A broad, flat tryptophan in a helical stretch is the most distinctive feature of this site, which belongs to an avidin from Pseudomonadota. Around it lie threonines and a leucine, strands carrying lysine, histidine and aspartate, and a loop with a glutamine beside an isoleucine. A 92-residue minibinder is set against this surface. Substitutions are tried in one mutant after another, each built on the best design so far, called the reference. Structures and changes in binding alike are computed, and nothing here has been measured.

Target sequence: MLHEEAIRIAESTKNKHGTTPAAWLGRWTNQIGSTMDLEINGSDVSGLYTSSTSGIGHGGEIKGQLKGYVADDLISFTVLWPGGSITAWTGQLVGDDVAPTIKTLWHLVTDIPDADEPTRLWTSTLAGADDFKR
Starting binder sequence: MTEEELKKRILEAAKKNAGKTQSQERFEYSERGGVQLSLSRSDGTLAVVLLAQKIDEKGEHRAVTYAREVRNDEELEKALDRFLEKVNEDLR

Predicted complex (target, then binder):
Amino acid sequence: MLHEEAIRIAESTKNKHGTTPAAWLGRWTNQIGSTMDLEINGSDVSGLYTSSTSGIGHGGEIKGQLKGYVADDLISFTVLWPGGSITAWTGQLVGDDVAPTIKTLWHLVTDIPDADEPTRLWTSTLAGADDFKR
Amino acid sequence: MTEEELKKRILEAAKKNAGKTQSQERFEYSERGGVQLSLSRSDGTLAVVLLAQKIDEKGEHRAVTYAREVRNDEELEKALDRFLEKVNEDLR
């Protein structure tokens, strides 16, 4: 399926779920203990992502500024890491208001040496899934 | 490495790591291509994300991403079979 075809289908099958900014606002924790603190202004999302990785000097945490969009029960955002890598998440809010989950897929892109690009570009991208809960 | 060897290595890695909250593994399957495996467990469900990439003979970057939630080893093996079908279709 072409990307353009998928967009047309999505635009023609709109379902409104009535999700308000309050449903997204605040702190979320993923399955490995990383957190994000979301602020909502209309469809714009911003905030702070704190990775709970250790082993990088004292503190062990890595923080990055989060920017993206929300639309009803959909979200997309990116984080720029201090070392210049970027992670992008796309996801959906599921579950009831008592036990909500943001189910996401993510892609991390990292720099690789220019000499490696012709044969090892595949090593520059990782993908995975994160569940965020509150 | 052959497709059968690749399937075996991915399946072994996925089974070895299925109990972990999160894991990442990488498999070089050709001179110019590889597979990234991500496993993430939440609420007793295992999310499997597979990313295959290749630089073809013309220098073009090709990719297939496959994601499924699985509950047991049978579903995991089916998900891997479906992924390898897509790799054969799209990365030939």

The tryptophan is target Trp122. The starting design is the first reference, and every substitution below is in the binder.

The first mutant is p.Gln22Phe/Gly34Ile. In the reference, Gln22 on strand 1 hydrogen-bonds to target Gln31 and packs against target Ile32, while Gly34 on strand 2 only grazes target Trp122. This mutant is expected to be a weaker binder, so the reference stays. Phe22 packs against target Trp106 instead, and Ile34 finds no lasting contact. Elsewhere, Glu28 stops packing on target Trp122 and Arg32 on target Thr119. Placing a side chain where glycine had none may disturb these neighbors.

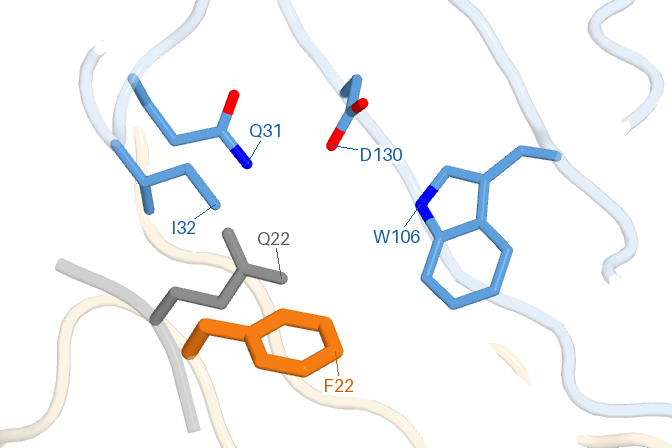
Close-up of p.Gln22Phe, with the old side chain in gray, the new one in orange and target residues, including Gln31, Ile32 and Trp106, in blue. Each close-up shows one of several predicted models, with close polar atoms joined by dashes; a bond that most other predictions lack is treated as absent in the text.

Next comes p.Gly34Asp/Arg41Tyr. Gly34 grazes target Trp122, and Arg41, also on strand 2, lightly touches target Gln31. Again a weaker binder is expected, and the reference is kept. Asp34 does hydrogen-bond to target Trp122 and pack on it, while Tyr41 touches Gln31 as lightly as before. However, Glu28 and Arg32 lose the same packing as in the first mutant, and Ile55 leaves target Leu121. The new bond probably does not repay that lost packing.

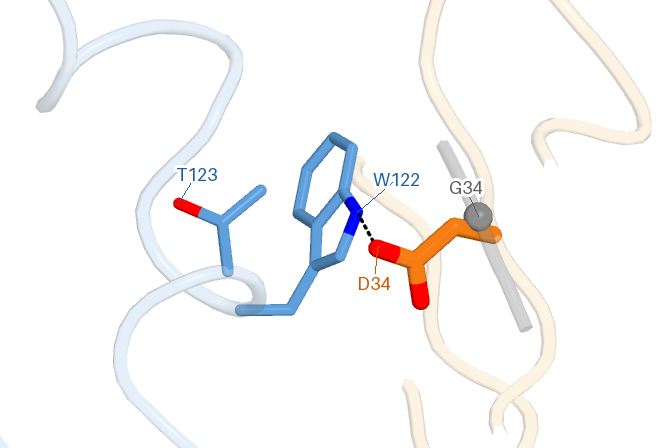
Close-up of p.Gly34Asp near target Trp122 and Thr123.

The mutant p.Gln24Glu/Ile55Leu changes strands 1 and 3. Gln24 lightly touches target Trp106, Leu126 and Ala127; Ile55 packs on target Leu121. Predicted binding is essentially unchanged, and the reference stays. Glu24 keeps its light contacts, and Leu55 shifts to equally light ones with target Glu117, Pro118 and Thr119. Gln36 gains a hydrogen bond to the backbone of target Ala127, and Leu51 now packs on target Leu126, which may offset what Leu55 gives up.

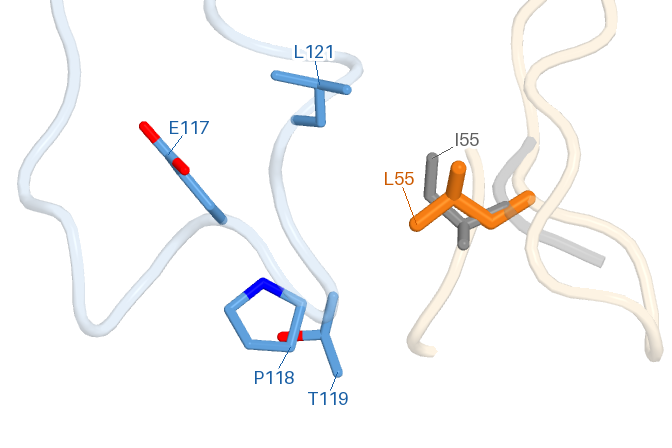
Close-up of p.Ile55Leu with target Glu117, Pro118, Thr119 and Leu121.

In p.Gln22Trp/Gln36Asn, the first substitution again removes the partner of target Gln31 and Ile32, and the second replaces a strand 2 residue that packs on target Leu126. The mutant is expected to bind about as well as the reference, which is retained. Trp22 still packs on Ile32 but loses the hydrogen bond to Gln31. Asn36 keeps Leu126 and adds a hydrogen bond to the backbone of target Thr125. One polar contact may simply be standing in for another.

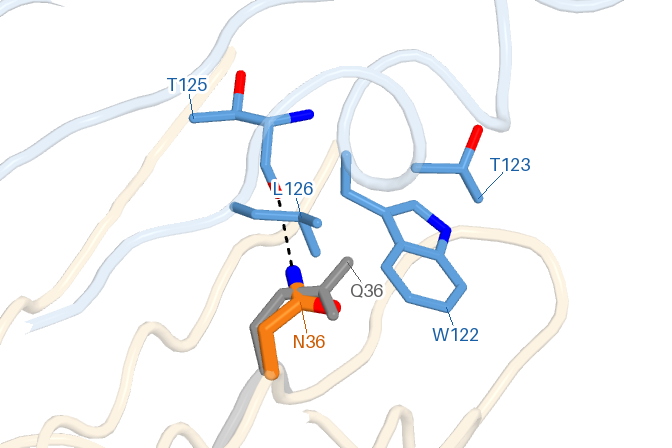
Close-up of p.Gln36Asn with target Trp122, Thr123, Thr125 and Leu126.

The mutant p.Gly34Phe/Arg41Tyr returns to two strand 2 positions, one grazing target Trp122 and the other lightly touching target Gln31. It is expected to be a far weaker binder, and the reference holds. The model settles on no dependable placement, so there are no new contacts to interpret. Tyr41 also appears beside Asp34, where the loss is smaller, so Phe34 looks like the worse of the two replacements, perhaps because of its bulk.

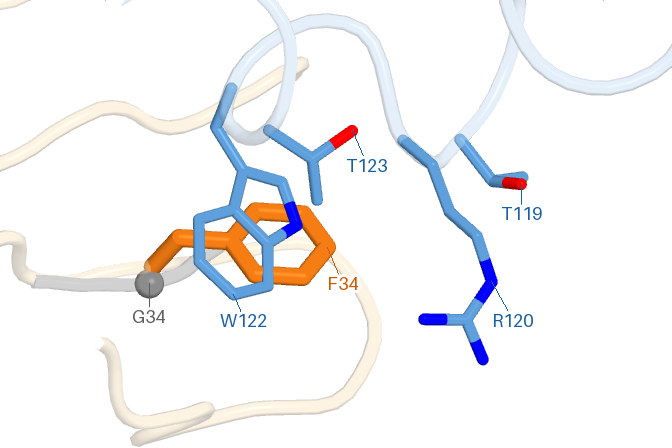
Close-up of p.Gly34Phe, laid onto the earlier design's pose, with target Thr119, Arg120, Trp122 and Thr123.

With p.Thr21Tyr/Gly34Val, a loop residue packed on target Gln31 and Ile32 changes together with the glycine that grazes target Trp122. The prediction is a much weaker binder, leaving the reference in place. Once more the complex has no trustworthy pose. Both new side chains are larger than the old ones, so crowding is plausible, but the pair cannot be divided.

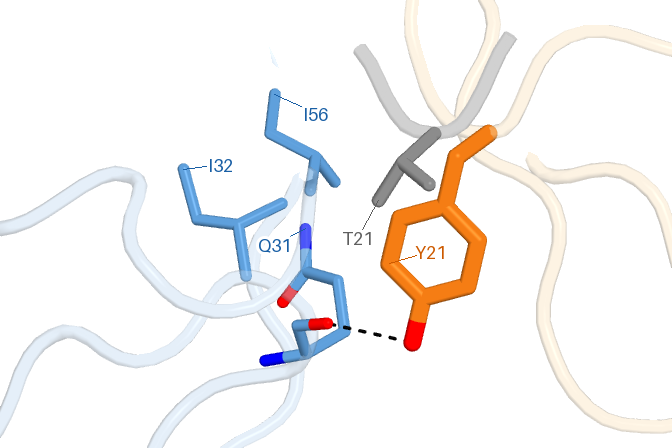
Close-up of p.Thr21Tyr with target Gln31, Ile32 and Ile56.

A single substitution follows, p.Ala47Met on strand 3, where the alanine just touches target Ala129. No real change in binding is expected, and the reference stays. Met47 packs properly on Ala129, and Glu69 no longer sits close to the like-charged target Asp131. Even so, a little more nonpolar contact seems to be worth little here.

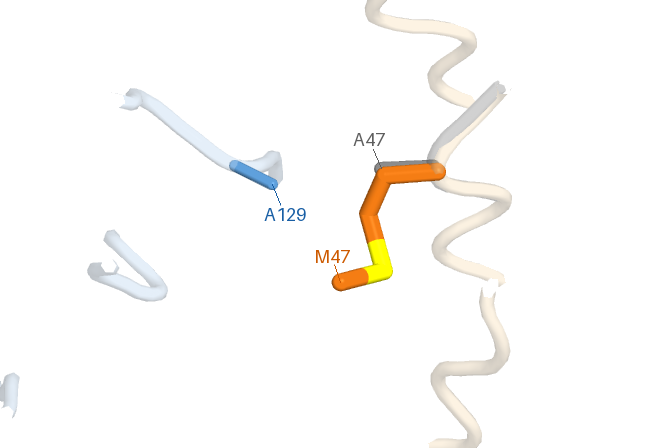
Close-up of p.Ala47Met with target Ala129.

The mutant p.Ser38Asp/Ile55Thr touches strands 2 and 3. Ser38 makes light contact with target Ala127, Gly128 and Ala129, and Ile55 packs on target Leu121. Its expected binding matches the reference, which is not replaced. Asp38 packs on Gly128, Thr55 keeps only a light touch on Leu121 and target Pro118, and Leu51 reaches target Leu126. Small gains and losses may cancel.

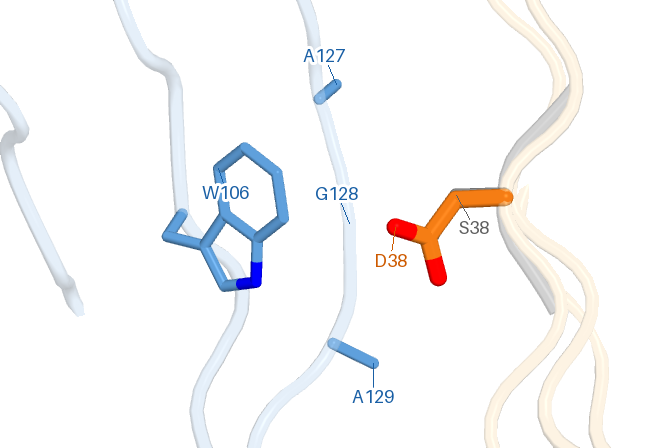
Close-up of p.Ser38Asp with target Trp106, Ala127, Gly128 and Ala129.

Now p.Arg26Gln/Glu28Gln replaces two charged strand 1 residues. Both pack on target Trp122, and Glu28 also forms a salt bridge with target Arg120. This mutant is expected to be a stronger binder and becomes the new reference. Gln26 and Gln28 still pack on Trp122, the salt bridge is gone, and neighboring Gln24 now packs on target Trp106. Neutral side chains may suit the aromatic surface better, since charges are costly to strip of water.

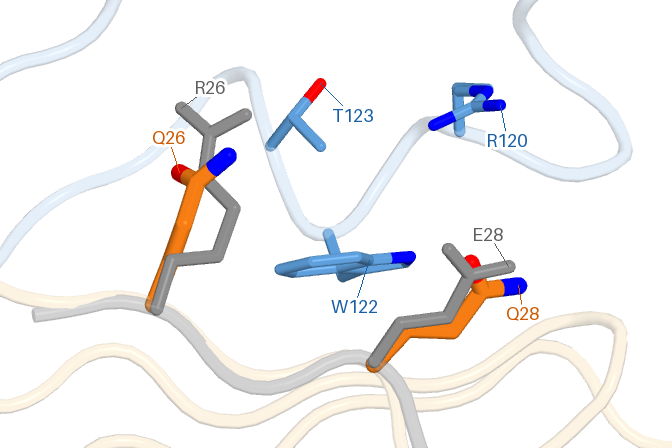
Close-up of p.Arg26Gln/Glu28Gln with target Arg120, Trp122 and Thr123.

Built on that reference, p.Gly33Asp/Arg41Gly alters strand 2 twice, at a glycine brushing target Trp122 and at the arginine near target Gln31. A far weaker binder is expected, so the reference remains. Asp33 still only brushes Trp122, and Gly41 touches nothing steadily. Thr21 stops packing on Gln31, Gln24 leaves target Trp106, and Ser42 loses its hydrogen bond to target Asp131. These scattered losses fit the drop, but they do not show which substitution causes it.

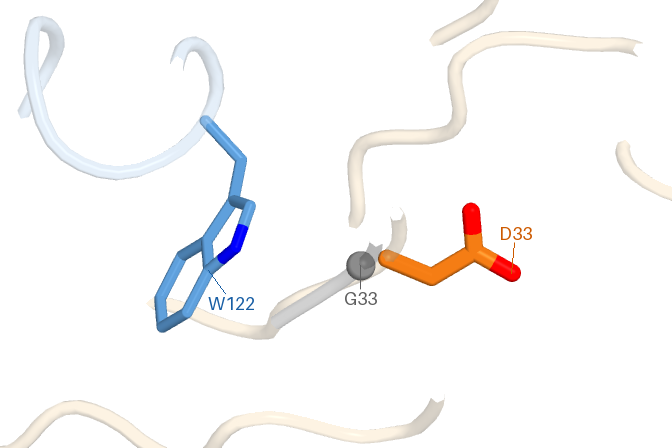
Close-up of p.Gly33Asp with target Trp122.

The mutant p.Glu31Leu/Gly33Arg pairs a loop residue that lightly touches target Thr119 with the glycine that brushes target Trp122. It, too, is expected to be a far weaker binder, and the reference is unchanged. Leu31 and Arg33 make only light contacts. Gln22 no longer packs on target Ile32, Gln24 on target Trp106, or Arg32 on Thr119. Two new hydrogen bonds, from Gln24 and Gln36 to the target backbone, apparently do not make up for this.

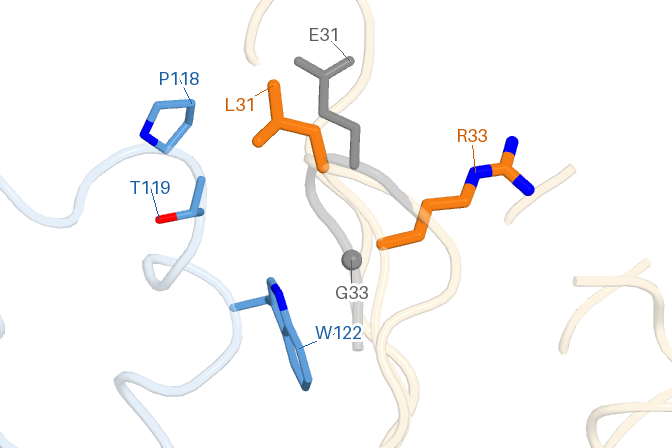
Close-up of p.Glu31Leu/Gly33Arg with target Pro118, Thr119 and Trp122.

The substitution p.Gln26Arg restores the original arginine while Gln28 stays. In the reference, Gln26 packs on target Trp122. The mutant is expected to be a weaker binder, so Gln26 is kept. Arg26 still packs on Trp122 and even hydrogen-bonds to the backbone of target Thr123. More contacts do not mean better predicted binding here; the cost of burying a positive charge is a possible reason.

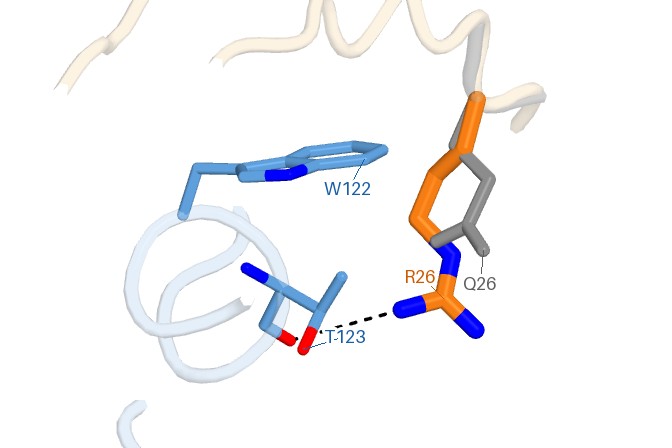
Close-up of p.Gln26Arg with target Trp122 and Thr123.

In p.Gly34Pro/Leu51Ile, the glycine grazing target Trp122 changes along with a strand 3 leucine packed on target Thr125 and Ala127. Predicted binding falls sharply, to that of a far weaker binder, and the reference stands. No reliable pose emerges. Proline is rigid and generally fits poorly within a strand, which may contribute, though Ile51 is not excluded.

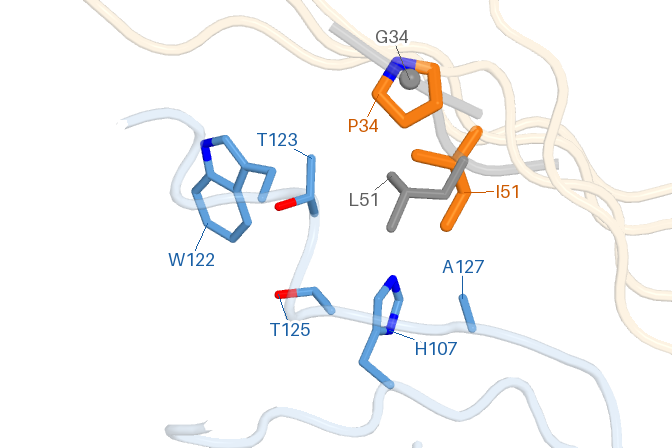
Close-up of p.Gly34Pro/Leu51Ile with target residues including Trp122, Thr125 and Ala127.

The mutant p.Gln24Asn/Arg32Leu changes a strand 1 residue packed on target Trp106 and a loop residue packed on target Thr119. It is expected to be a weaker binder, and the reference stays. Leu32 still packs on Thr119, but Asn24 touches Trp106 only lightly. The shorter side chain may reach less well, although the two substitutions are not tested apart.

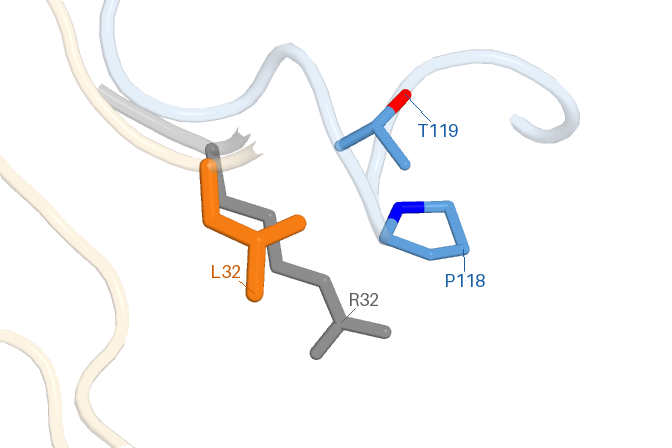
Close-up of p.Arg32Leu with target Pro118 and Thr119.

With p.Gly34Leu/Ser38Met, two strand 2 residues with light contacts change: Gly34 at target Trp122, and Ser38 at target Trp106, Ala127, Gly128 and Ala129. The outlook is a far weaker binder, and the reference is retained. The model again gives no pose worth reading. Added bulk is a reasonable suspect, without saying at which position.

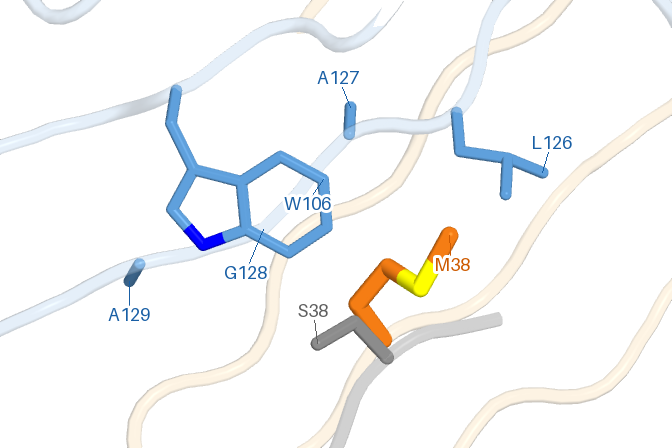
Close-up of p.Ser38Met with target residues including Trp106, Ala127 and Ala129.

The substitution p.Glu69Met lies on strand 4, where Glu69 forms a salt bridge with target Lys103 while sitting near the like-charged target Asp131. This mutant is expected to be a weaker binder, so Glu69 remains. Met69 only touches Lys103 lightly. Methionine has no charge to pair with lysine, which probably outweighs any relief from the nearby aspartate.

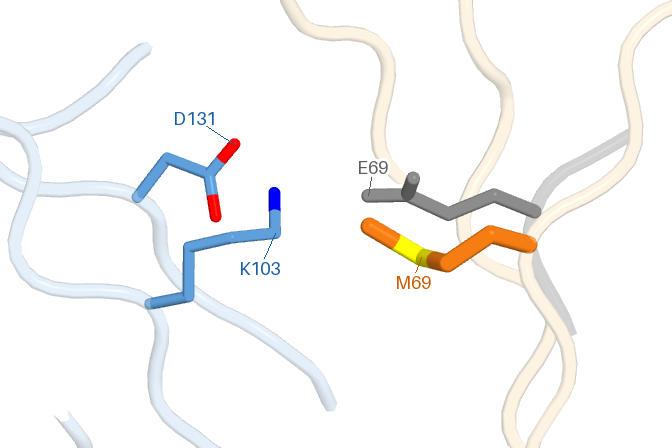
Close-up of p.Glu69Met with target Lys103 and Asp131.

The mutant p.Gly34Val/Leu51Phe again joins the glycine at target Trp122 to the leucine on target Thr125 and Ala127. A far weaker binder is expected, and the reference holds. Phe51 keeps both of its contacts, but Val34 makes none that last, and Gln26 and Gln28 both stop packing on Trp122. Losing that aromatic contact may account for much of the drop.

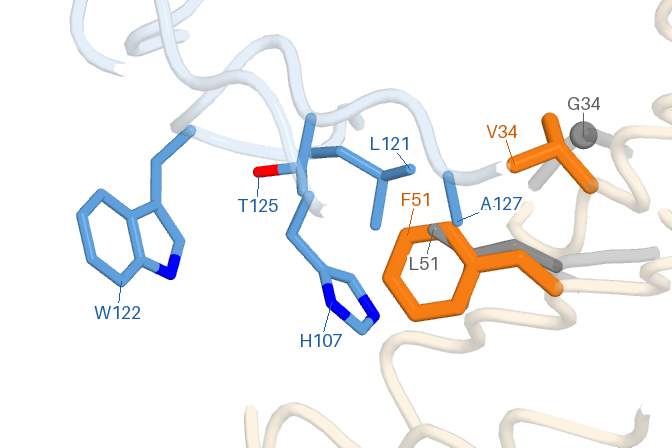
Close-up of p.Gly34Val/Leu51Phe with target residues including Trp122, Thr125 and Ala127.

Tested alone, p.Glu31Leu replaces the loop glutamate that lightly touches target Thr119. The mutant is expected to be a far weaker binder, and the reference is kept. Leu31 touches Thr119 just as lightly, while Gln24 trades its packing on target Trp106 for a hydrogen bond to the backbone of target Ala127. These contacts hardly explain so large a loss.

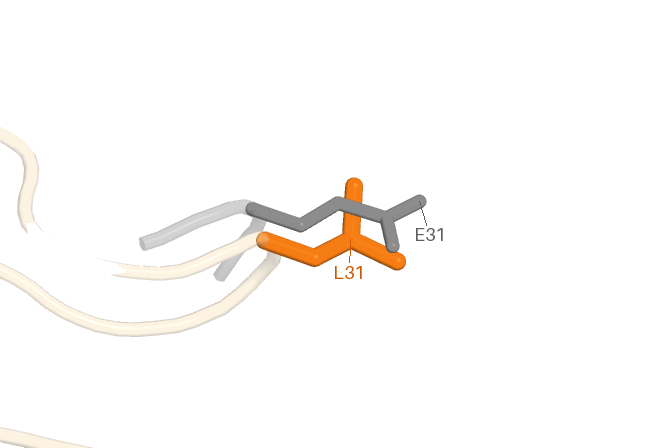
Close-up of p.Glu31Leu, with no target residue close enough to be drawn.

On strand 4, p.Thr65Glu replaces a threonine that barely reaches target His107. The result is expected to be a stronger binder and becomes the reference. Glu65 both hydrogen-bonds to His107 and packs on it, while Val49 gives up its packing on target Ala129. A longer, acidic side chain probably makes a better polar partner for histidine.

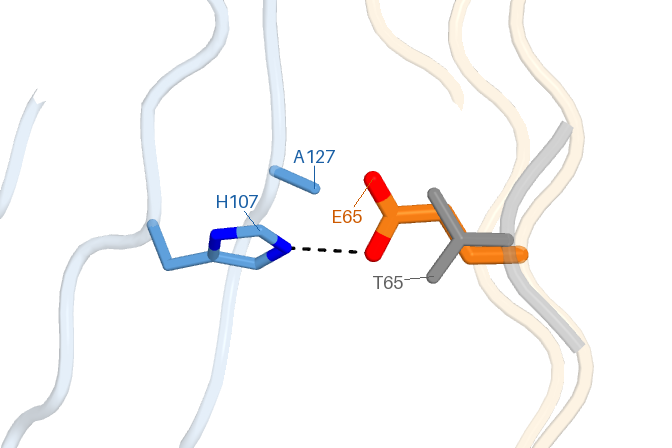
Close-up of p.Thr65Glu with target His107 and Ala127.

This last reference is the best design overall. It carries p.Arg26Gln/Glu28Gln/Thr65Glu and is predicted to bind far more strongly than the start.

Final binder sequence: MTEEELKKRILEAAKKNAGKTQSQEQFQYSERGGVQLSLSRSDGTLAVVLLAQKIDEKGEHRAVEYAREVRNDEELEKALDRFLEKVNEDLR

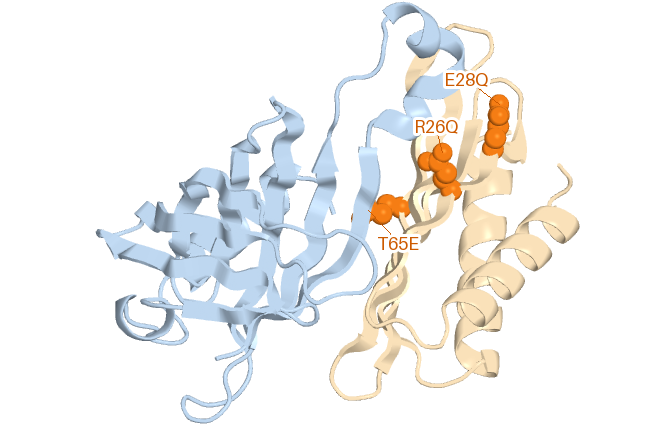
The whole final complex, with the target in pale blue, the binder in pale orange and the side chains that differ from the start as orange spheres.

For this target, the predictions favor neutral, polar side chains facing Trp122. Glutamine beats arginine at binder position 26 when tested alone; glutamine at 28 is favored only as part of a pair. On strand 4, they favor acidic side chains: Glu65 for target His107 and Glu69 for target Lys103.

The turn from Glu31 to Gly34 calls for restraint. Leucine at 31 is enough by itself for a large predicted loss. Every mutant altering Gly34 is predicted to be weaker, whether the newcomer is acidic, nonpolar, aromatic or proline, though always with a second substitution. Both mutants altering Gly33 also fare badly, with the same caveat.

Other positions look more forgiving. Methionine at 47 makes no real difference alone, and pairs that change 22, 36, 38 or 55 can leave predicted binding level, though other pairs involving 22 or 38 do not. Above all, a new contact is no guarantee: it has to be weighed against the packing lost around it.